# Mutating a minibinder against a grass PUM-HD protein

The target was a PUM-HD domain-containing protein, or possibly one domain of it, from the PACMAD clade of grasses.

Target sequence: MDTNHSADSSPLGRSASNNASRLGSSSSSRSSSSSSQRAGDFDADGAGLRSLIRRIKEYGVDQETLHDVTRNLVAFSTHWLGSYAVEACILKCPTPLDRELVAATFAALRDHELAEMVQDEYGSCVLQAFLQSAAKDDFLGQEQPRELAQRIERLPEAVLEQTHAKRTVKAIRRMFTRRGD

The site was mostly helical, with aromatic and aliphatic side chains lying among charged ones. The binder was a 70-residue miniprotein that approached it with two helices.

Starting binder: LIARFLPRLRKSIKKVRALIAALAAAIASSSSSSSSEMRELLRALTDNLKAMEEVFEEFKAELEAEEARQ

Structure prediction before any mutation:
Amino acid sequence: MDTNHSADSSPLGRSASNNASRLGSSSSSRSSSSSSQRAGDFDADGAGLRSLIRRIKEYGVDQETLHDVTRNLVAFSTHWLGSYAVEACILKCPTPLDRELVAATFAALRDHELAEMVQDEYGSCVLQAFLQSAAKDDFLGQEQPRELAQRIERLPEAVLEQTHAKRTVKAIRRMFTRRGD
Amino acid sequence: LIARFLPRLRKSIKKVRALIAALAAAIASSSSSSSSEMRELLRALTDNLKAMEEVFEEFKAELEAEEARQ
Repeated sequence: MDTNHSADSSPLGRSASNNASRLGSSSSSRSSSSSSQRAGDFDADGAGLRSLIRRIKEYGVDQETLHDVTRNLVAFSTHWLGSYAVEACILKCPTPLDRELVAATFAALRDHELAEMVQDEYGSCVLQAFLQSAAKDDFLGQEQPRELAQRIERLPEAVLEQTHAKRTVKAIRRMFTRRGD
Repeated sequence: LIARFLPRLRKSIKKVRALIAALAAAIASSSSSSSSEMRELLRALTDNLKAMEEVFEEFKAELEAEEARQ
């Protein structure tokens, strides 16, 4: 039986980590074969995630949100709605220590996770938002974000040729070579 | 934050709509294979699109309200 899940006509392309991950993983054995895209912390249909987003908009980033996001950074960052929660943690954390936790979580990303994120439509935006915010944060200093940016630029060329990765590298170069006087 | 997120989501909605249309056409033209798995996939894609559109309208309304206050 031929299914369209494996067809190259999918405009979602990368079936690993955004809305397509439900699609790519549901090539239809009885749920056990779709496991990695629905990590136990994500609600597959988004109801829990929508509730989280509403709490963020109403109450800001609290400790529960911060914990959930940093524990599952890649899964949130590469999800079409979860990426908003990550960007909220980047931009709206109230204390320097919370921002340091976020930065430490990004610094702890492994190379394959970084490659996944930089190639993802949502993950690439999250990385840019983090680097831009961290580059301006006097408490964090510039060594940690600059090191992460260098790791991104050193990823394999096949990764960096992907559309979203190319845009991210371009943005990185603007962040770290152009300074206001 | 919302202003950067909405264009991204709009592009994803367009991509998912195009995928749904292509899958529906493939189902309609298929005469020899079991289409029950393809129809389940189409249903799942349609449910996901509905969720994406609902979130889009929610965020759009919020952005418009914010702009009106300026």

All the structures and binding outcomes described here came from computation, not measurement. Each variant was built on the best design so far, called the working design, and compared with it.

1. Leu1→Asn, Glu37→Val and Glu62→Tyr were together predicted to be tolerated. At the binder's tip, Leu1 had rested against target Tyr84, Glu87, Ala88 and Lys92, whereas polar Asn only skimmed that patch. Tyr62, in the second helix, kept Glu62's contact with target Lys57 but lost the salt bridge. Position 37 had no lasting contact either way. The binder shifted and its Ile2 reached Lys57, perhaps offsetting the losses. The starting binder remained the working design.

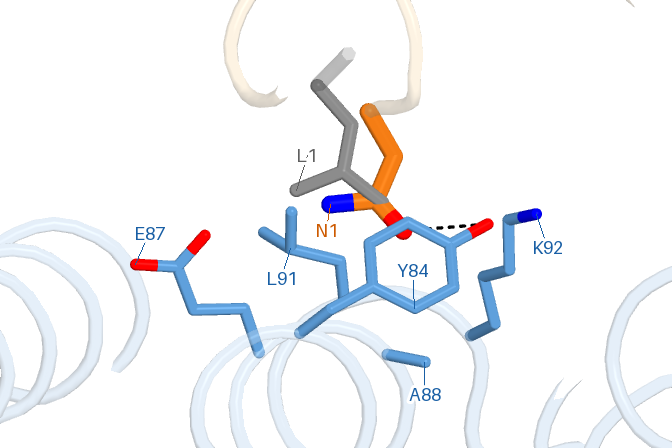
Leu1→Asn beside target Tyr84, Glu87, Ala88, Leu91 and Lys92, with the old side chain gray, the new one orange and target residues blue. These views use one predicted model apiece and draw its polar contacts as dashes; the text counts only contacts that most of the models share.

2. Ala44→Phe left predicted binding about the same. Although the binder's position changed, neither the methyl group nor the ring at this second-helix site held a consistent contact with the target. The mutation was set aside.

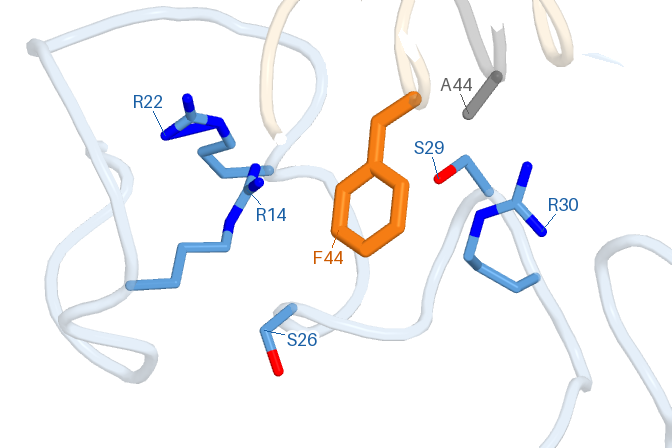
Ala44→Phe with target Arg14, Arg22, Ser26, Ser29 and Arg30.

3. Ala26→Val with Phe59→His was predicted to weaken binding. Position 26, in the first helix, stayed clear of the target. Phe59, in the second, had nestled against target Ile53, Lys57 and Tyr84, which the smaller, more polar His only grazed. The binder moved, and its Glu62 stopped leaning on Lys57. Lost hydrophobic contact at 59 was the likelier cause, though it was not tested alone. Both mutations were dropped.

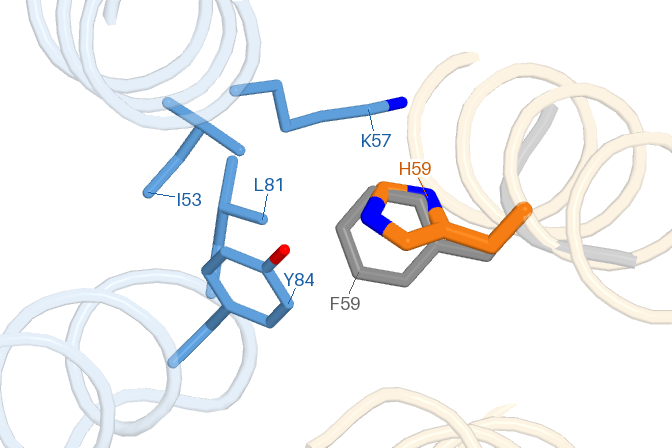
Phe59→His among target Ile53, Lys57, Leu81 and Tyr84.

4. Lys15→Tyr was predicted to be tolerated. This first-helix lysine had formed a salt bridge with target Glu121, while Tyr found no regular partner in the rearranged complex. The charge pair therefore seemed dispensable here, as solvent-exposed ones often are. The working design kept Lys15.

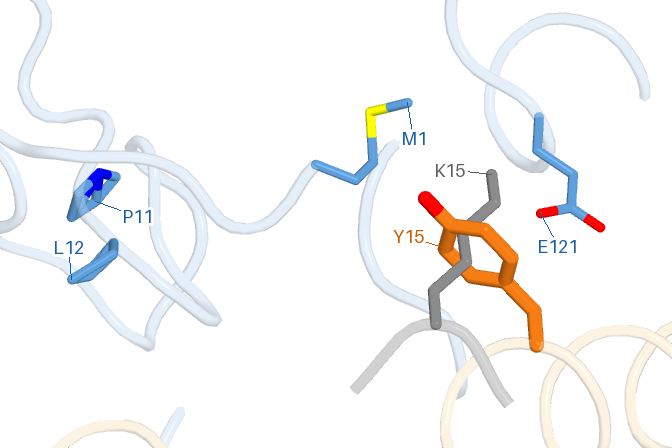
Lys15→Tyr with target Met1, Pro11, Leu12 and Glu121.

5. With Ala44→Phe, Asn48→Gln and Phe59→Tyr, all in the second helix, the variant was predicted to bind better. Phe44 again had no persistent contact, and Gln48 brushed target Trp80 much as Asn had. Tyr59 kept an aromatic ring against target Lys57 and Tyr84 but left Ile53 as the binder settled differently. These contacts did not explain the gain, and Phe44 alone had been neutral. All three mutations entered the working design.

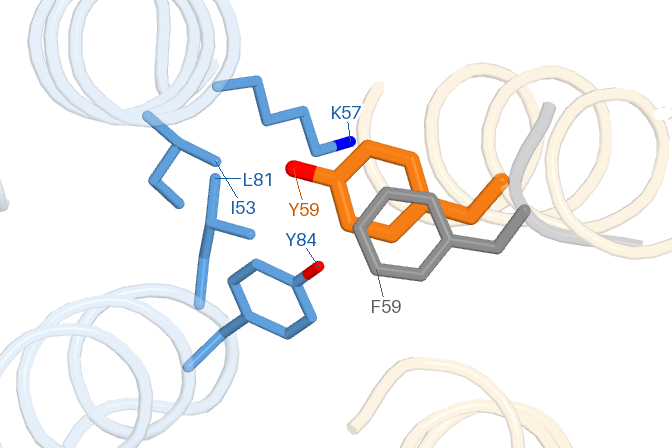
Phe59→Tyr among target Ile53, Lys57, Leu81 and Tyr84.

6. Leu19→Asp and Thr46→Gln, one in each helix, made little difference to predicted binding. Binder Leu19 had touched target Leu12 at the start, but that contact was already gone in the working design. The binder moved, yet neither position engaged the target before or after, which probably explained why even a new charge was accommodated. Neither mutation was kept.

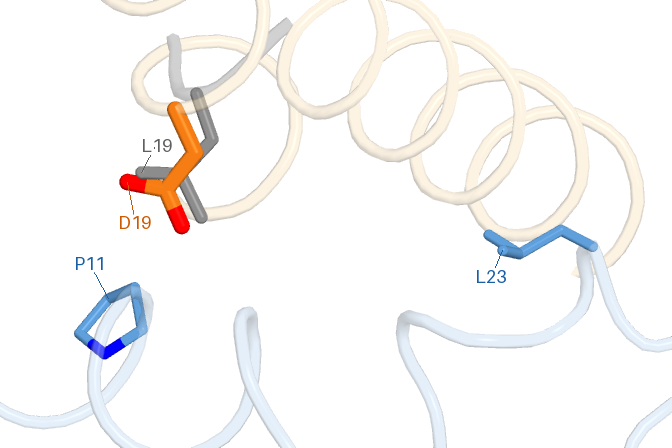
Leu19→Asp with target Pro11 and Leu23.

7. Lys15→Arg plus Tyr59→Ala made the binder less likely to bind, by the model. Arg15 preserved the salt bridge to target Glu121 and added a hydrogen bond to Tyr122, and binder Leu1 reached target Lys92 in the altered arrangement. Ala59, however, lost Tyr84 and scarcely reached Lys57. As with His59, the result suggested that this position needed a large ring, although again a second mutation was present. The pair was discarded.

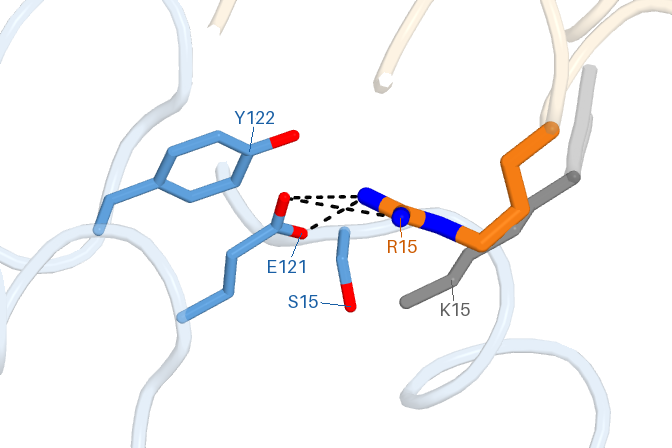
Lys15→Arg with target Ser15, Glu121 and Tyr122.

8. Ala51→Ile and Val55→Tyr, a turn apart on the second helix, were predicted to be severely damaging. Ile51 pressed against target Arg50 and Trp80, where Ala had only grazed Trp80. Tyr55 retained valine's partners, target Arg50, Trp80 and Leu81, and binder Arg4 gained a salt bridge to target Glu87. Added contact thus did not account for the outcome. The larger side chains may have crowded a snug region, but neither could be blamed separately, and both were rejected.

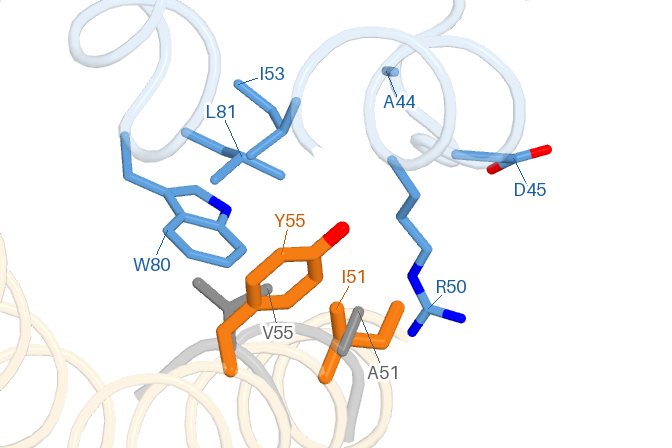
Val55→Tyr and Ala51→Ile with target Ala44, Asp45, Arg50, Ile53, Trp80 and Leu81.

9. Leu1→Met with Lys11→Arg was predicted to strengthen binding. Met1 kept leucine's contacts with target Tyr84, Glu87 and Ala88 and extended to Leu91, a plausible benefit of a longer, flexible hydrophobic chain. Arg11, in the first helix, made only glancing contact with target Glu121, as Lys had. The credit could not be divided, and both joined the working design.

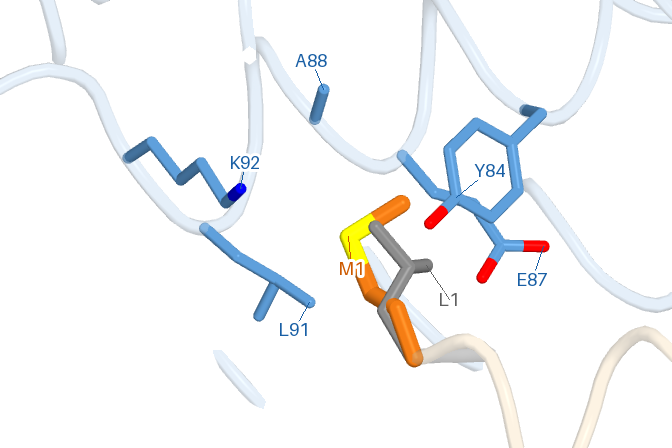
Leu1→Met beside target Tyr84, Glu87, Ala88, Leu91 and Lys92.

10. Met52→Ser was predicted to weaken binding drastically. Met52 had reached from the second helix to lie against target Trp80. With Ser, the model could not place the binder reliably, so no new contacts could be read. Serine was probably too short to cover the indole ring. Met52 stayed.

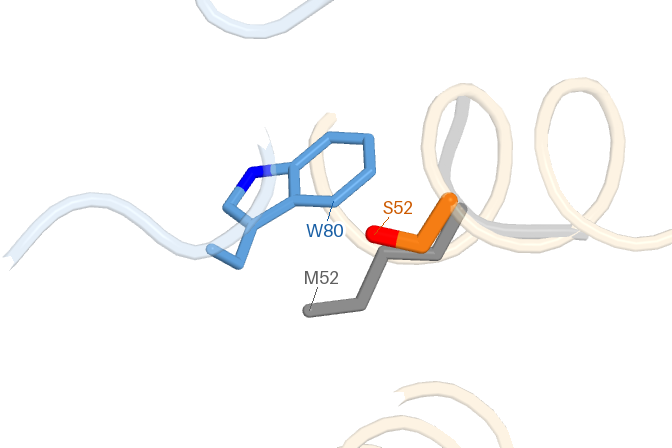
Met52→Ser beside target Trp80, with the variant laid onto the earlier design's pose.

11. Asp47→Thr was predicted to be advantageous. On the second helix, Asp47 had hardly met the target's Ala44, whereas Thr settled against both that residue and its loop neighbour Asp45. Removing a negative charge near Asp45 may have relieved repulsion, while threonine's methyl group offered some nonpolar surface. This variant became the working design.

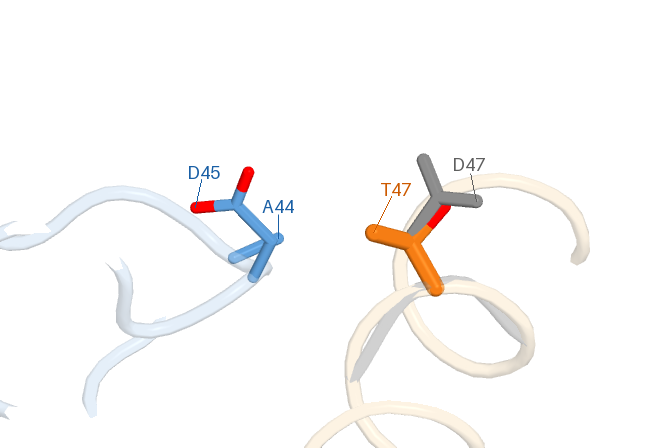
Asp47→Thr beside target Ala44 and Asp45, with the old binder laid onto the new pose.

12. For Met52→Gln, predicted binding was essentially unchanged. Gln lay against target Trp80 as Met had, although binder Tyr59 lost a contact it had by then made with target Leu81. Glutamine is polar but about as long as methionine, so the contrast with Ser suggested that reach mattered more than hydrophobicity. The working design retained Met.

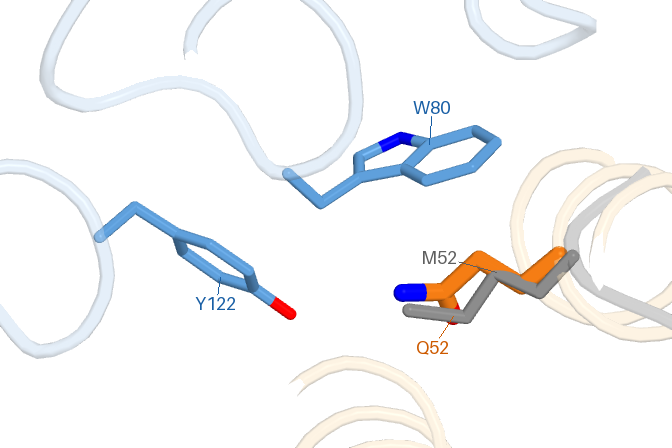
Met52→Gln with target Trp80 and Tyr122.

13. The variant carrying Phe5→Ile and Phe44→Met was predicted to bind far worse. In the first helix, Phe5 had spanned target Trp80 and Tyr84, but Ile reached only Tyr84. Binder Phe44 had by now come to rest on target Asn18 and Ala44, whereas Met merely brushed that alanine. The binder also shifted, taking its Ile2 off Tyr84. Losing either broad ring could have been responsible, and neither mutation was kept.

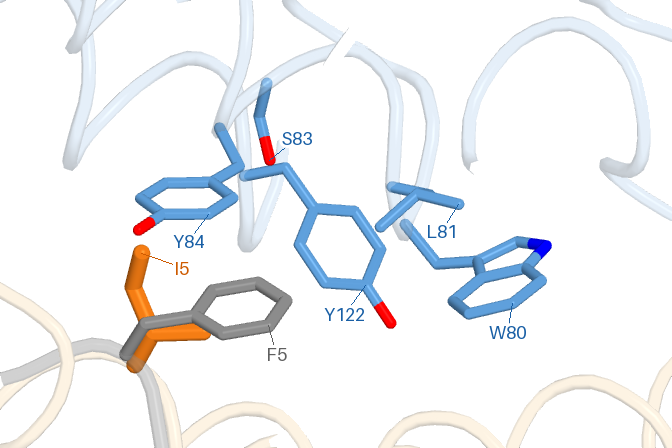
Phe5→Ile among target Trp80, Leu81, Ser83, Tyr84 and Tyr122.

14. Ser12→Tyr was predicted to be damaging. The first-helix serine had hydrogen-bonded to target Tyr122, and the new ring instead lay against Trp80 and Tyr122. Meanwhile, binder Arg11 lost a salt bridge it had developed with target Glu121, and binder Ala51 lost contact with Trp80. The bulky ring may have disrupted the surrounding fit. Ser12 remained.

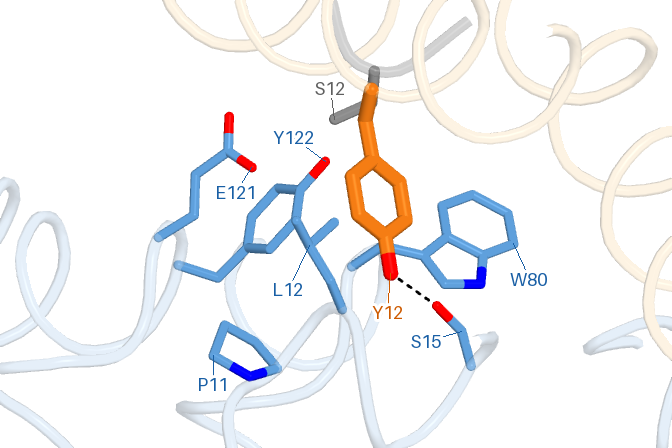
Ser12→Tyr with target Pro11, Leu12, Ser15, Trp80, Glu121 and Tyr122.

15. Ser12→Ala combined with Met52→Gln was predicted to be tolerated. Ala12 replaced the hydrogen bond to target Tyr122 with nonpolar contact. Gln52 again met target Trp80, and binder Tyr59 again lost target Leu81. Since Gln52 alone had been neutral, position 12 appeared to need a small side chain more than a hydroxyl group. The working design did not change.

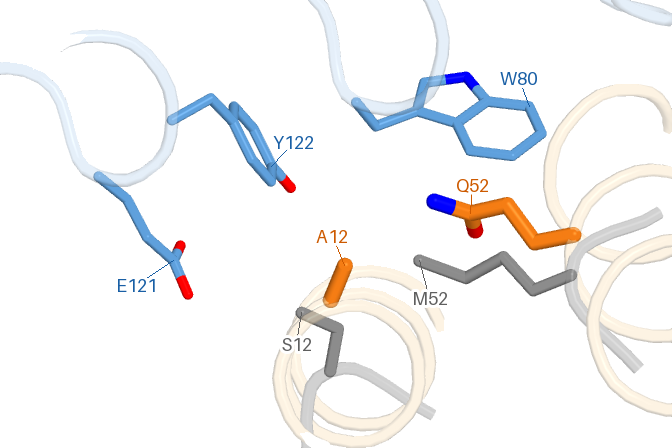
Ser12→Ala and Met52→Gln with target Trp80, Glu121 and Tyr122.

The best design overall was variant 11, carrying Leu1→Met, Lys11→Arg, Ala44→Phe, Asp47→Thr, Asn48→Gln and Phe59→Tyr. It was predicted to bind far better than the starting binder, with a confidently modelled interface.

Final binder: MIARFLPRLRRSIKKVRALIAALAAAIASSSSSSSSEMRELLRFLTTQLKAMEEVFEEYKAELEAEEARQ

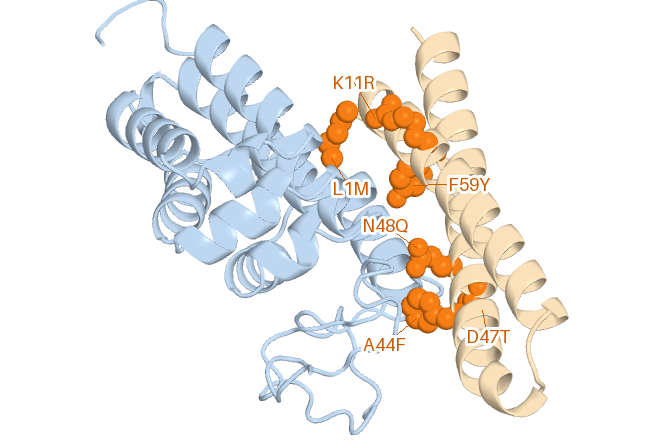
The final complex, with the target pale blue, the binder pale orange and the side chains that differ from the start shown as orange spheres.

## What this target wants from a binder

The predictions favored close coverage of target Trp80 and Tyr84. Binder Phe5 spanned both, with Leu9, Gln48, Ala51, Met52 and Val55 gathered around Trp80, and Met1, Ile2 and Tyr59 around Tyr84. Single mutations gave the clearest preferences: a long side chain at binder position 52, a small one at 12 and uncharged Thr over Asp at 47. Combined mutations pointed less firmly to Phe or Tyr at 59, Phe at 5 and 44, compact residues at 51 and 55, and Met at 1.

Salt bridges bordered this core, linking binder Arg8 to target Glu87, binder Arg11 and Lys15 to target Glu121, and binder Glu54, Glu58 and Glu62 to the target's Arg50, Arg54 and Lys57 patch. Those at 15 and 62 appeared expendable in the early designs. The changes to avoid, by the model, were shortening 52, adding bulk at 12, enlarging 51 and 55 together, removing the rings at 5 and 44 together and, probably, shrinking 59.